# Substitutions in a nanobody against an ArsR-type helix-turn-helix protein

The target, an HTH arsR-type domain-containing protein from Pseudomonadota: MDSNLVVRALGALAHESRLAIFRALVVAGPEGMPAGEIAQQLGLSPSGLSFHLKDLSHAGLVNSEQKGRFIFYSANFDAMNGLLGFLTENCCAGADCSVQGASQCQGAKS

The starting nanobody: EVQLVESGGGLVQPGGSLTLSCAASGFSISTYGLAWYRQAPGKKRELVAGIDTNGETYYMDSVKGRFTISRDNAKNSVYLQMNSLRAEDTAVYYCAAEYYLRDEPVAYWGQGTLVTVSS

Predicted starting complex, target first:
């Protein structure tokens, strides 16, 4: 993942509401959820949510799809995985930092 | 009777400024999110700016840096300062009070005020 895209994604997530929205969409999975449900679950104003979703979409973190009369929003898992891969790349001087099967990065040293 | 009444619309030249006002009666705005929408002829109504109960503000990209939303709970009013106006800002502008507990995001709409930006 390009470092410019990483900076944009981290910038979009650096807000309490946008982080909460993104986490809720990750939990909802690939099917996502409609804006009204997000707003109700998180106690957000409709206009505030609409602008937050636009910011997250512009950063490539959220996708939308019209399903009938509703627009469903979902987390972009490829972007999320790319971001995580960038942040963990070359951990411990090149040890693999993947969540599964990874050697442990012991931040506390020897 | 619950009302939102917009004022301040009119004809203005490109680059000019207008201040829209919206006065609420019959309810207190202090517990509502407030927003300005606009609708150009033949187009869908679009969200322009919003302000939360805690004063956080939001803007569509094309108006950032030019428009400022504000609220005055003591005067039961919401405002939209519009600077550096462009022809594409021509629309009927609507004040809205919002809440999250219903299928509809907007609890109350104003009647609208026309803004025309033309040389």
């Amino acid at each position: 993942m390009d470092s410019n895209l990483v900076v944009r994604a981290l910038g979009a997530l650096a807000h309490e509401s946008r982080l909460a929205i993104f986490r809720a969409l990750v939990v909802a999975g690939p099917e996502g959820m409609p804006a009204g449900e997000i707003a109700q679950q998180l106690g957000l104003s409709p206009s505030g949510l609409s602008f937050h979703l636009k910011d997250l979409s512009h950063a490539g973190l959220v996708n939308s799809e019209q399903k009938g009369r509703f627009i469903f929003y979902s987390a972009n898992f490829d972007a999320m995985n790319g971001l995580l891969g960038f942040l963990t790349e070359n951990c411990c001087a090149g040890a693999d930092c993947s969540v599964q099967g990874a050697s442990q990065c012991q931040g506390a040293k020897s | 009777e619950v009302q939102l009444v917009e004022s301040g619309g009119g004809l203005v030249q490109p680059g000019g400024s207008l201040t829209l006002s919206c006065a609420a009666s019959g309810f207190s705005i202090s517990t509502y999110g407030l927003a300005w929408y606009r609708q150009a002829p033949g187009k869908k109504r679009e969200l322009v700016a919003g302000i939360d109960t805690n004063g956080e503000t939001y803007y569509m990209d094309s108006v950032k840096g030019r428009f400022t939303i504000s609220r005055d709970n003591a005067k039961n009013s919401v405002y939209l300062q519009m600077n550096s106006l462009r022809a594409e800002d021509t629309a009927v502008y609507y004040c809205a009070a919002e809440y999250y507990l219903r299928d509809e995001p907007v609890a109350y709409w104003g009647q609208g005020t026309l803004v025309t930006v033309s040389s």

The site centres on a target loop, Gly43 to Ser45, and the following helix, which presents Pro46, Ser47, Gly48, Phe51 and His52. Target His15 lies in a separate loop.

In the starting binder's CDR2, Asp52 and Glu56 hydrogen-bond to target Ser45 and His15 respectively, and Tyr58 lies against the helix, as does framework Leu47. In CDR3, Glu98 hydrogen-bonds to target Ser47, Tyr100 covers the Gly43 loop, and Pro105 meets target Pro46. Numbering is sequential along each chain and follows no antibody scheme.

Structures and outcomes alike are computed, with a model's judgement standing in for measurement. Each design is compared with the parent sequence, the best one up to that point.

## D52E and E56R

With the CDR2 substitutions D52E and E56R, the design ranks far better and becomes the parent sequence. Glu52, one methylene longer than aspartate, keeps the hydrogen bond to target Ser45, adds another to its backbone, and rests against Leu44 and Ser45. Arg56 trades the bond to target His15 for a salt bridge with Glu16.

The pose shifts: binder Tyr37 gains a hydrogen bond to target Ser47, binder Tyr58 gains one to the target's Gly48 backbone, and binder Leu47 leaves Ser47. Longer reach and complementary charge may both help, but their effects cannot be separated.

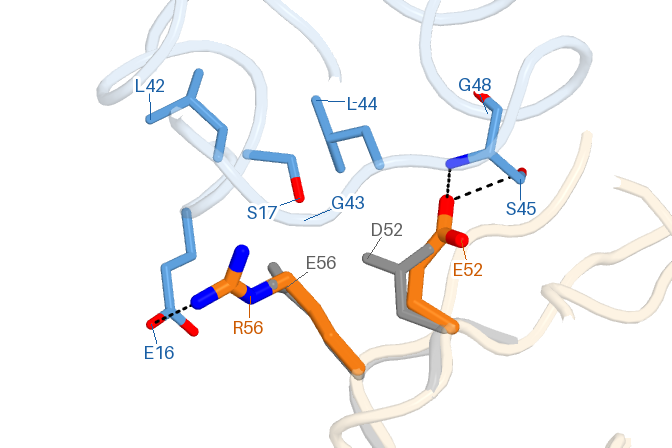
D52E and E56R near target Glu16, Leu44 and Ser45, with the old binder laid onto the new pose (old side chains gray, new ones orange, target residues blue). These views use one predicted model apiece and draw its polar contacts as dashes; the text counts only contacts that most of the models share.

## Y58D and E98D

Combining Y58D with E98D gives a design that ranks worse. Asp58 hydrogen-bonds to target His15 and His52 but lacks the tyrosine's contacts with Ser47 and Gly48, and binder Arg56 loses its salt bridge. Asp98 retains the glutamate's contacts, so suspicion falls on the missing ring, though neither change is tested alone here.

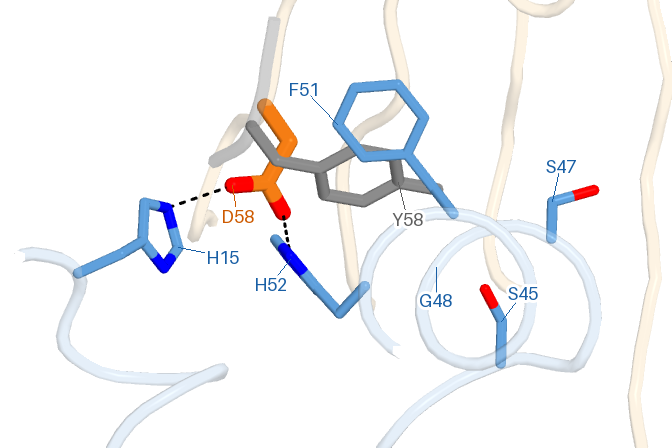
Y58D beside target His15, Gly48, Phe51 and His52.

## T57N and Y100M

T57N in CDR2 and Y100M in CDR3 make the nanobody far less likely to bind, by the model. Residue 57 still bonds to target His15 through its own backbone. In the parent sequence Tyr100 now lies against target Gly36, Ala39 and Pro46, whereas Met100 settles on Gly43 to Ser45. A flexible chain may cover the helical patch less well than a flat ring, although Asn57 could share the blame.

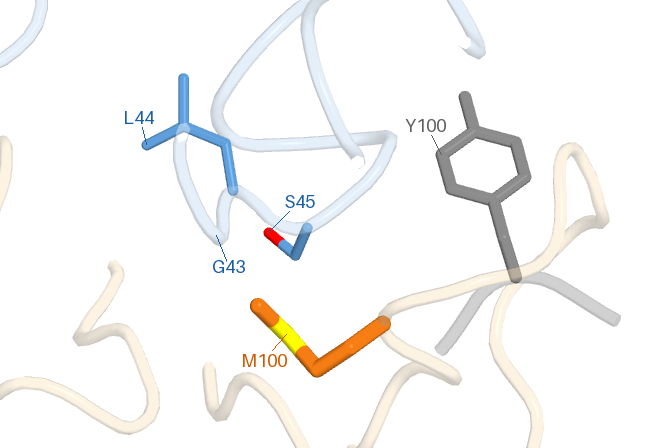
Y100M by target Gly43, Leu44 and Ser45, with the old binder laid onto the new pose.

## E98Q and D103M

The CDR3 pair E98Q and D103M ranks far worse, and the model cannot place the binder reliably. In the parent sequence, Glu98 bonds to both the side chain and backbone of target Ser47, while Asp103 only grazes target Gly36, Glu37 and Phe70. A carboxylate generally suits the start of a helix better than a neutral amide does, but either substitution could be responsible.

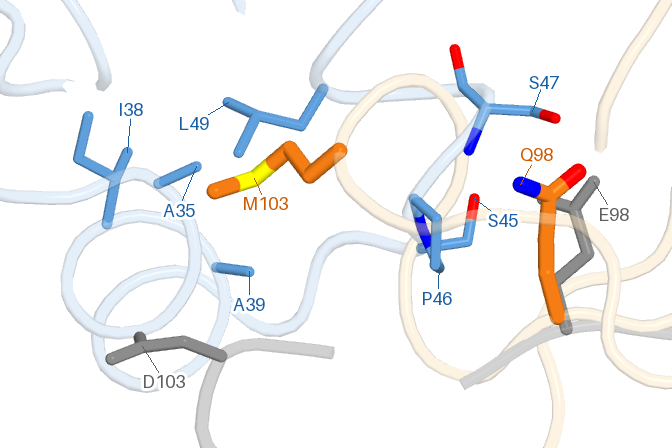
E98Q and D103M laid onto the parent pose, near target Ala35, Pro46 and Ser47.

## Y99N

On its own, Y99N in CDR3 ranks far worse. Both residues make only marginal contact with target Pro46. The neighbouring binder Tyr100, however, moves from target Gly36, Ala39 and Pro46 to the Gly43 loop, where Met100 also sits. Tyr99 may therefore act indirectly, by shaping CDR3.

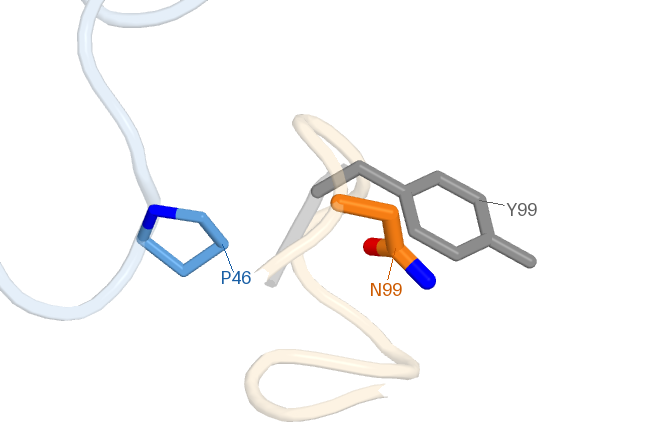
Y99N next to target Pro46.

## E52Y

By the model, E52Y leaves the design far less likely to bind. No dependable pose emerges to show the tyrosine's contacts. The glutamate it replaces bonds to the side chain and backbone of target Ser45, an arrangement that a bulky, neutral ring probably cannot reproduce.

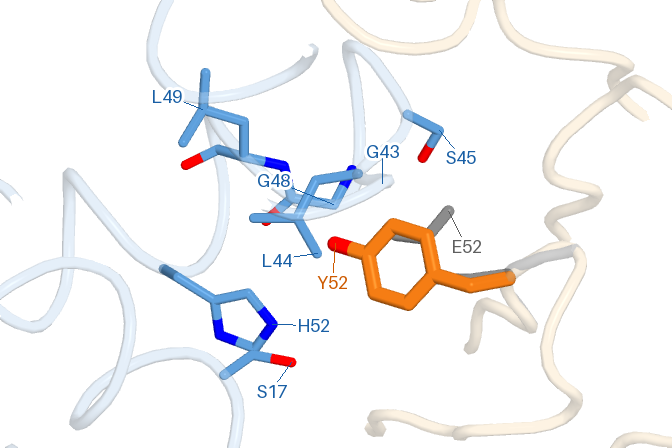
E52Y laid onto the parent pose, by target Leu44 and Ser45.

## Y58K

The Y58K design ranks far worse, and its placement is uncertain. Binder Tyr58 spreads across target Ser47, Gly48, Phe51 and His52. Glycine leaves a helix face open to a flat ring, and a slender, charged lysine is plausibly a poor replacement there.

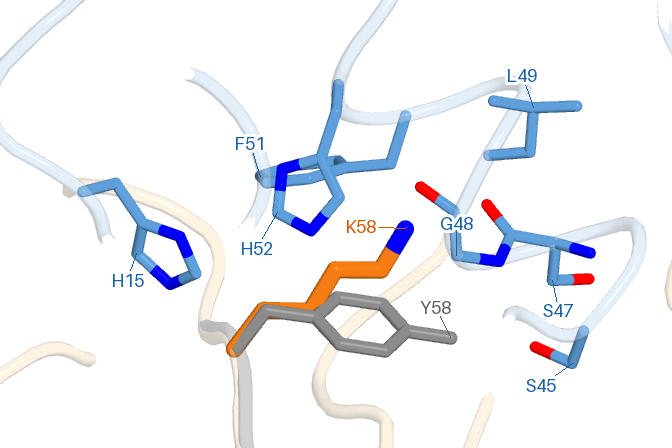
Y58K laid onto the parent pose, facing target Gly48, Phe51 and His52.

## D103I

Introducing D103I into CDR3 yields a design that ranks far worse. The aspartate's faint contacts with target Gly36, Glu37 and Phe70 give way to no persistent contact at all. So small a change at the interface does not explain so large a loss.

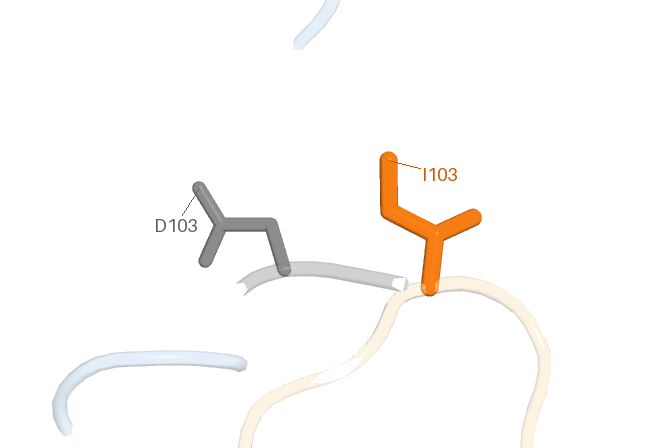
D103I with the old binder laid onto the new pose and no target residue near enough to draw.

## G33S and Y58Q

Together, G33S in CDR1 and Y58Q in CDR2 rank far worse, with no convincing modelled complex. Binder Gly33 just brushes target Ser45, so a serine might crowd that spot, while glutamine lacks the ring that Tyr58 lays on the target helix. The pairing leaves the cause open.

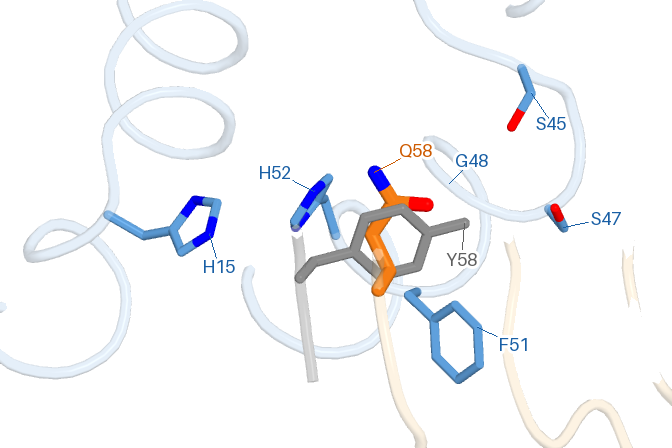
Y58Q near target Gly48, Phe51 and His52.

## E98D

Made alone, E98D ranks better and is carried into the parent sequence. Like the glutamate, Asp98 touches target Pro46 and bonds to the side chain and backbone of Ser47. Binder Leu47 also regains contact with target Ser47, suggesting that the shorter acid allows a closer fit. This result points to Y58D as the liability in the earlier pair.

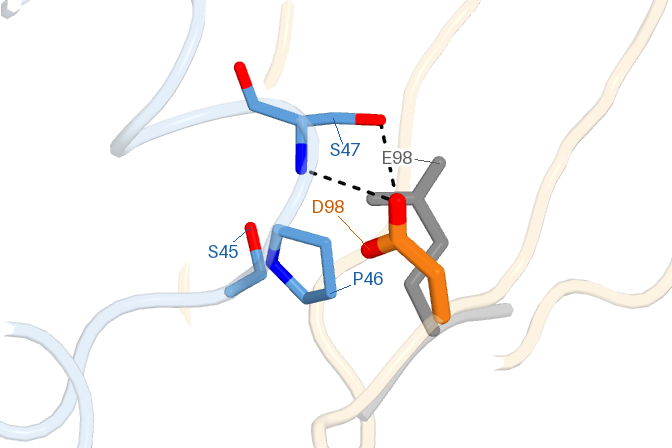
E98D beside target Ser45, Pro46 and Ser47.

## Y58W and D98V

A design bearing Y58W and D98V is far less likely to bind, by the model, and has no trustworthy pose. Valine's side chain cannot make the hydrogen bonds of Asp98 to target Ser47, and tryptophan puts a larger ring without a hydroxyl where Tyr58 meets target Gly48. Either change could be costly.

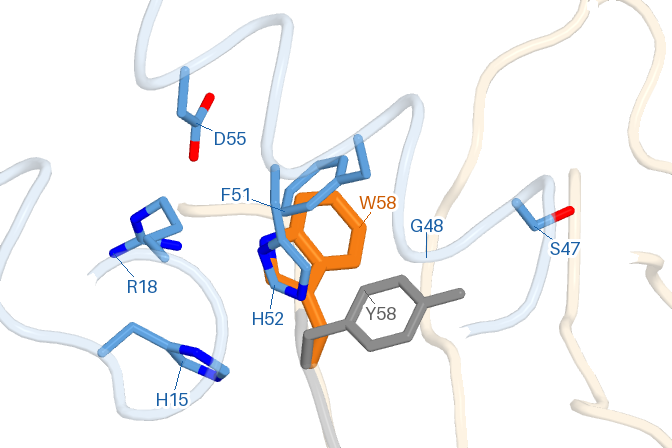
Y58W laid onto the parent pose, among target His15, Gly48, Phe51 and His52.

## D103I in the Asp98 background

Applied to the current parent sequence, D103I again ranks far worse, this time without a reliable pose. Binder Asp103 still only skims target Gly36, Glu37 and Phe70. A branched, hydrophobic residue may disturb the conformation of CDR3, but the contacts do not establish this.

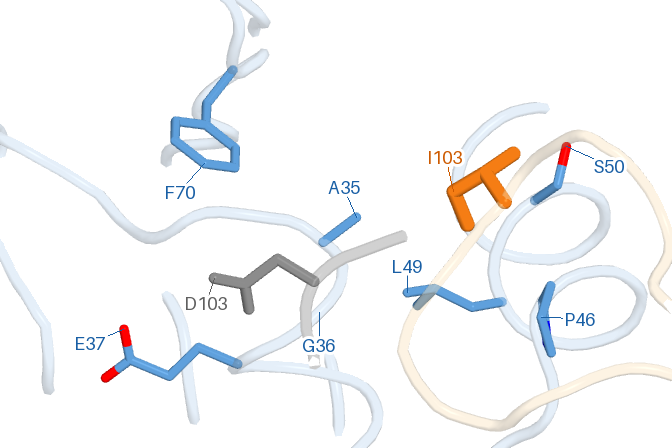
D103I laid onto the parent pose, near target Gly36, Glu37 and Phe70.

## Y58G and D98E

Y58G with the reversion D98E ranks far worse, and the model settles on no clear arrangement. Glu98 supports a well-defined complex in the previous parent sequence, which differs from this design only at position 58. Much of the loss therefore appears to come from stripping the tyrosine from target Gly48, Phe51 and His52.

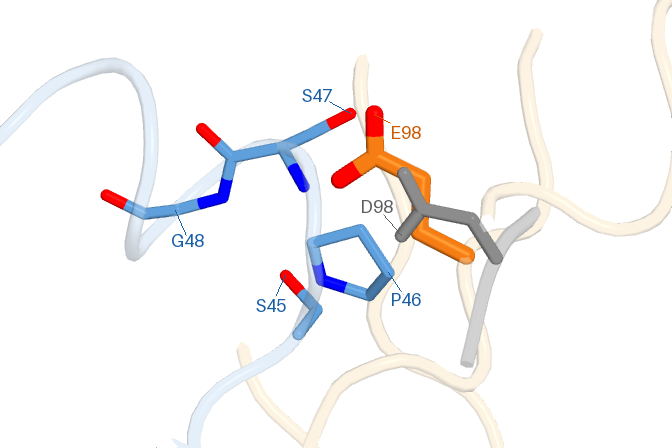
D98E laid onto the parent pose, by target Pro46 and Ser47.

## R56I

The CDR2 substitution R56I makes the design more likely to bind, by the model, and joins the parent sequence. By this stage Arg56 rests against target Glu16 without a salt bridge, and Ile56 touches the same residue. Positive charge thus seems unnecessary. A compact side chain may be cheaper to hold in place, though the contacts alone do not account for the gain.

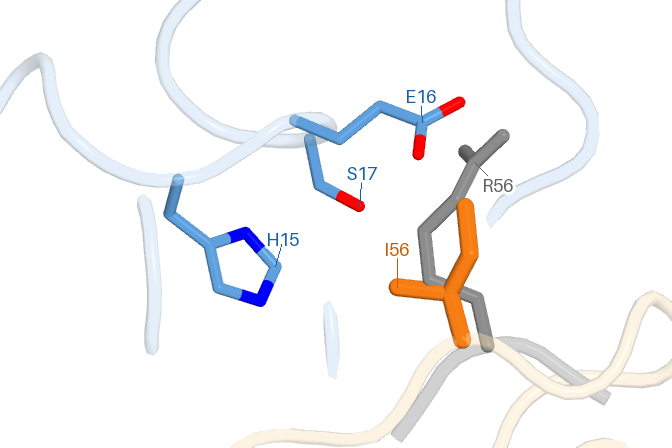
R56I alongside target His15, Glu16 and Ser17.

## E52Y and D103Y

With two new tyrosines, E52Y and D103Y, the design ranks far worse and cannot be positioned with confidence. E52Y removes the carboxylate that holds target Ser45 and is already very damaging alone, so little can be concluded about binder Tyr103.

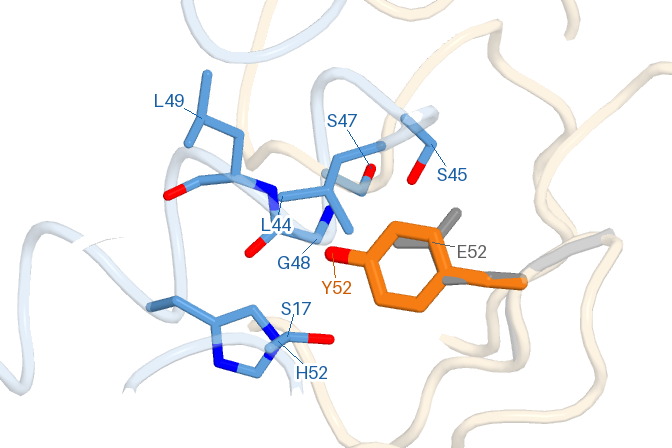
E52Y laid onto the parent pose, near target Leu44, Ser45 and Gly48.

## Y58W and Y59S

The adjacent CDR2 substitutions Y58W and Y59S rank far worse. Trp58 keeps the tyrosine's packing partners and adds target His15 and Ser47, but loses the hydrogen bond to the Gly48 backbone. Binder residue 59 scarcely reaches target Phe51 in either form.

Elsewhere, binder Tyr37 and Tyr100 lose their packing against target Ser47 and Leu49 respectively, and binder Lys64 approaches the like-charged target Arg18. The larger ring may unsettle the wider fit, although Ser59 may also contribute.

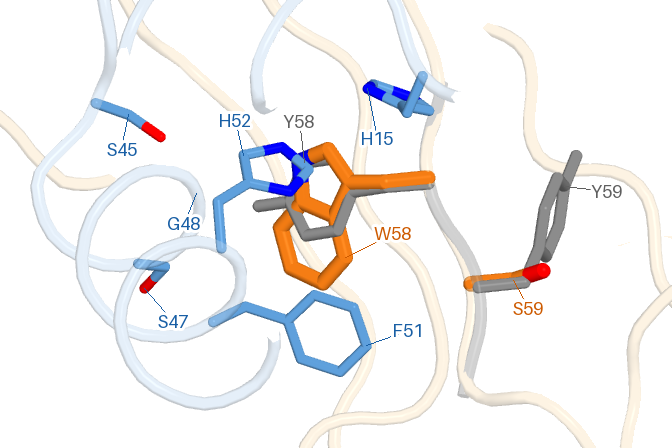
Y58W and Y59S by target His15, Gly48, Phe51 and His52.

## D103G

D103G ranks about the same, and the parent sequence keeps its aspartate. Gly103 retains only a glancing contact with target Gly36. Since the side chain can be removed without evident cost, the isoleucine penalty probably reflects added bulk or branching more than lost charge.

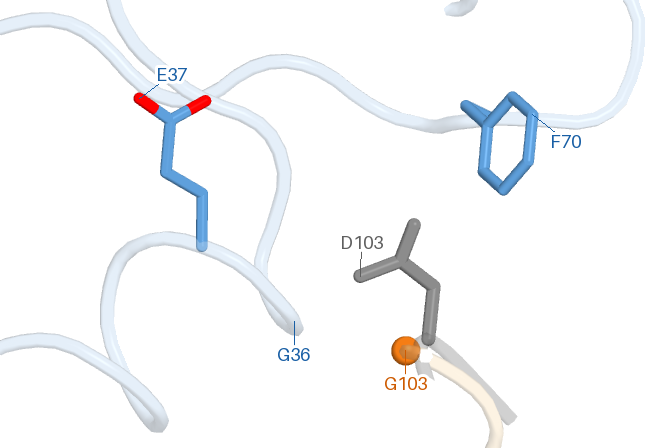
D103G near target Gly36, Glu37 and Phe70.

## T57V

The ranking is essentially unchanged by T57V, which is not carried forward. This CDR2 residue bonds to target His15 through its own backbone, and valine, close to threonine in shape, preserves the bond. The hydroxyl appears dispensable.

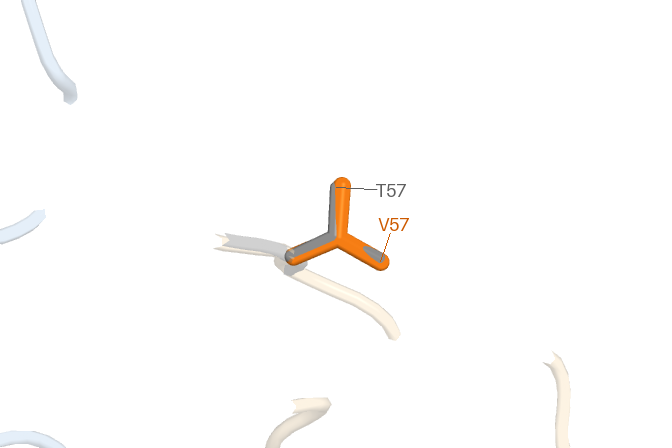
T57V, with no target residue near enough to draw.

## The resulting sequence

The best design overall carries D52E, E56I and E98D relative to the start. It ranks far better than the starting nanobody, and its interface is predicted with confidence.

Its sequence: EVQLVESGGGLVQPGGSLTLSCAASGFSISTYGLAWYRQAPGKKRELVAGIETNGITYYMDSVKGRFTISRDNAKNSVYLQMNSLRAEDTAVYYCAADYYLRDEPVAYWGQGTLVTVSS

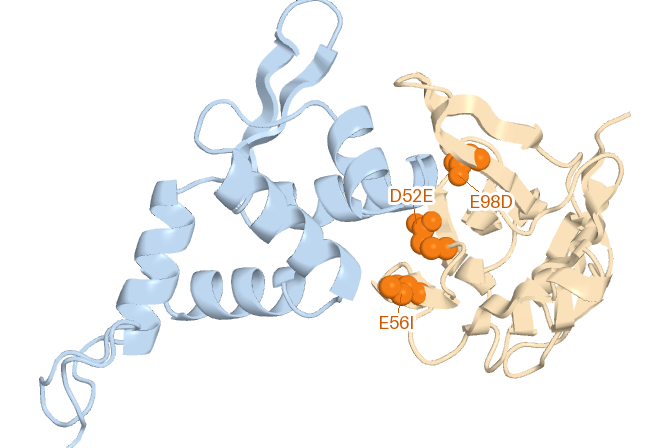
The whole final complex, with the target pale blue, the binder pale orange and the side chains that differ from the start as orange spheres.

## What this target wants from a binder

The predictions favor two carboxylates where the target's loop turns into a helix: glutamate at binder position 52 for Ser45, and aspartate at 98 for Ser47. The preference for the shorter acid at 98 is seen in isolation, whereas Glu52 improves on aspartate only as part of a pair.

They also favor flanking tyrosines. Binder Tyr58 covers target Gly48, Phe51 and His52 while bonding to the Gly48 backbone. Binder Tyr100 covers target Gly36, Ala39, Pro46 and Leu49, apparently with support from its neighbour Tyr99. At binder position 56, isoleucine is preferred to arginine, and at 57 a backbone bond accommodates threonine or valine. Binder Tyr37, Leu47 and Pro105 complete the interface but are untested.

By the model, the substitutions to avoid are tyrosine at 52, asparagine at 99 and isoleucine at 103, where aspartate or glycine serves. Every design that replaces Tyr58 or removes the acid at 98 also ranks worse, although most of these carry a second substitution.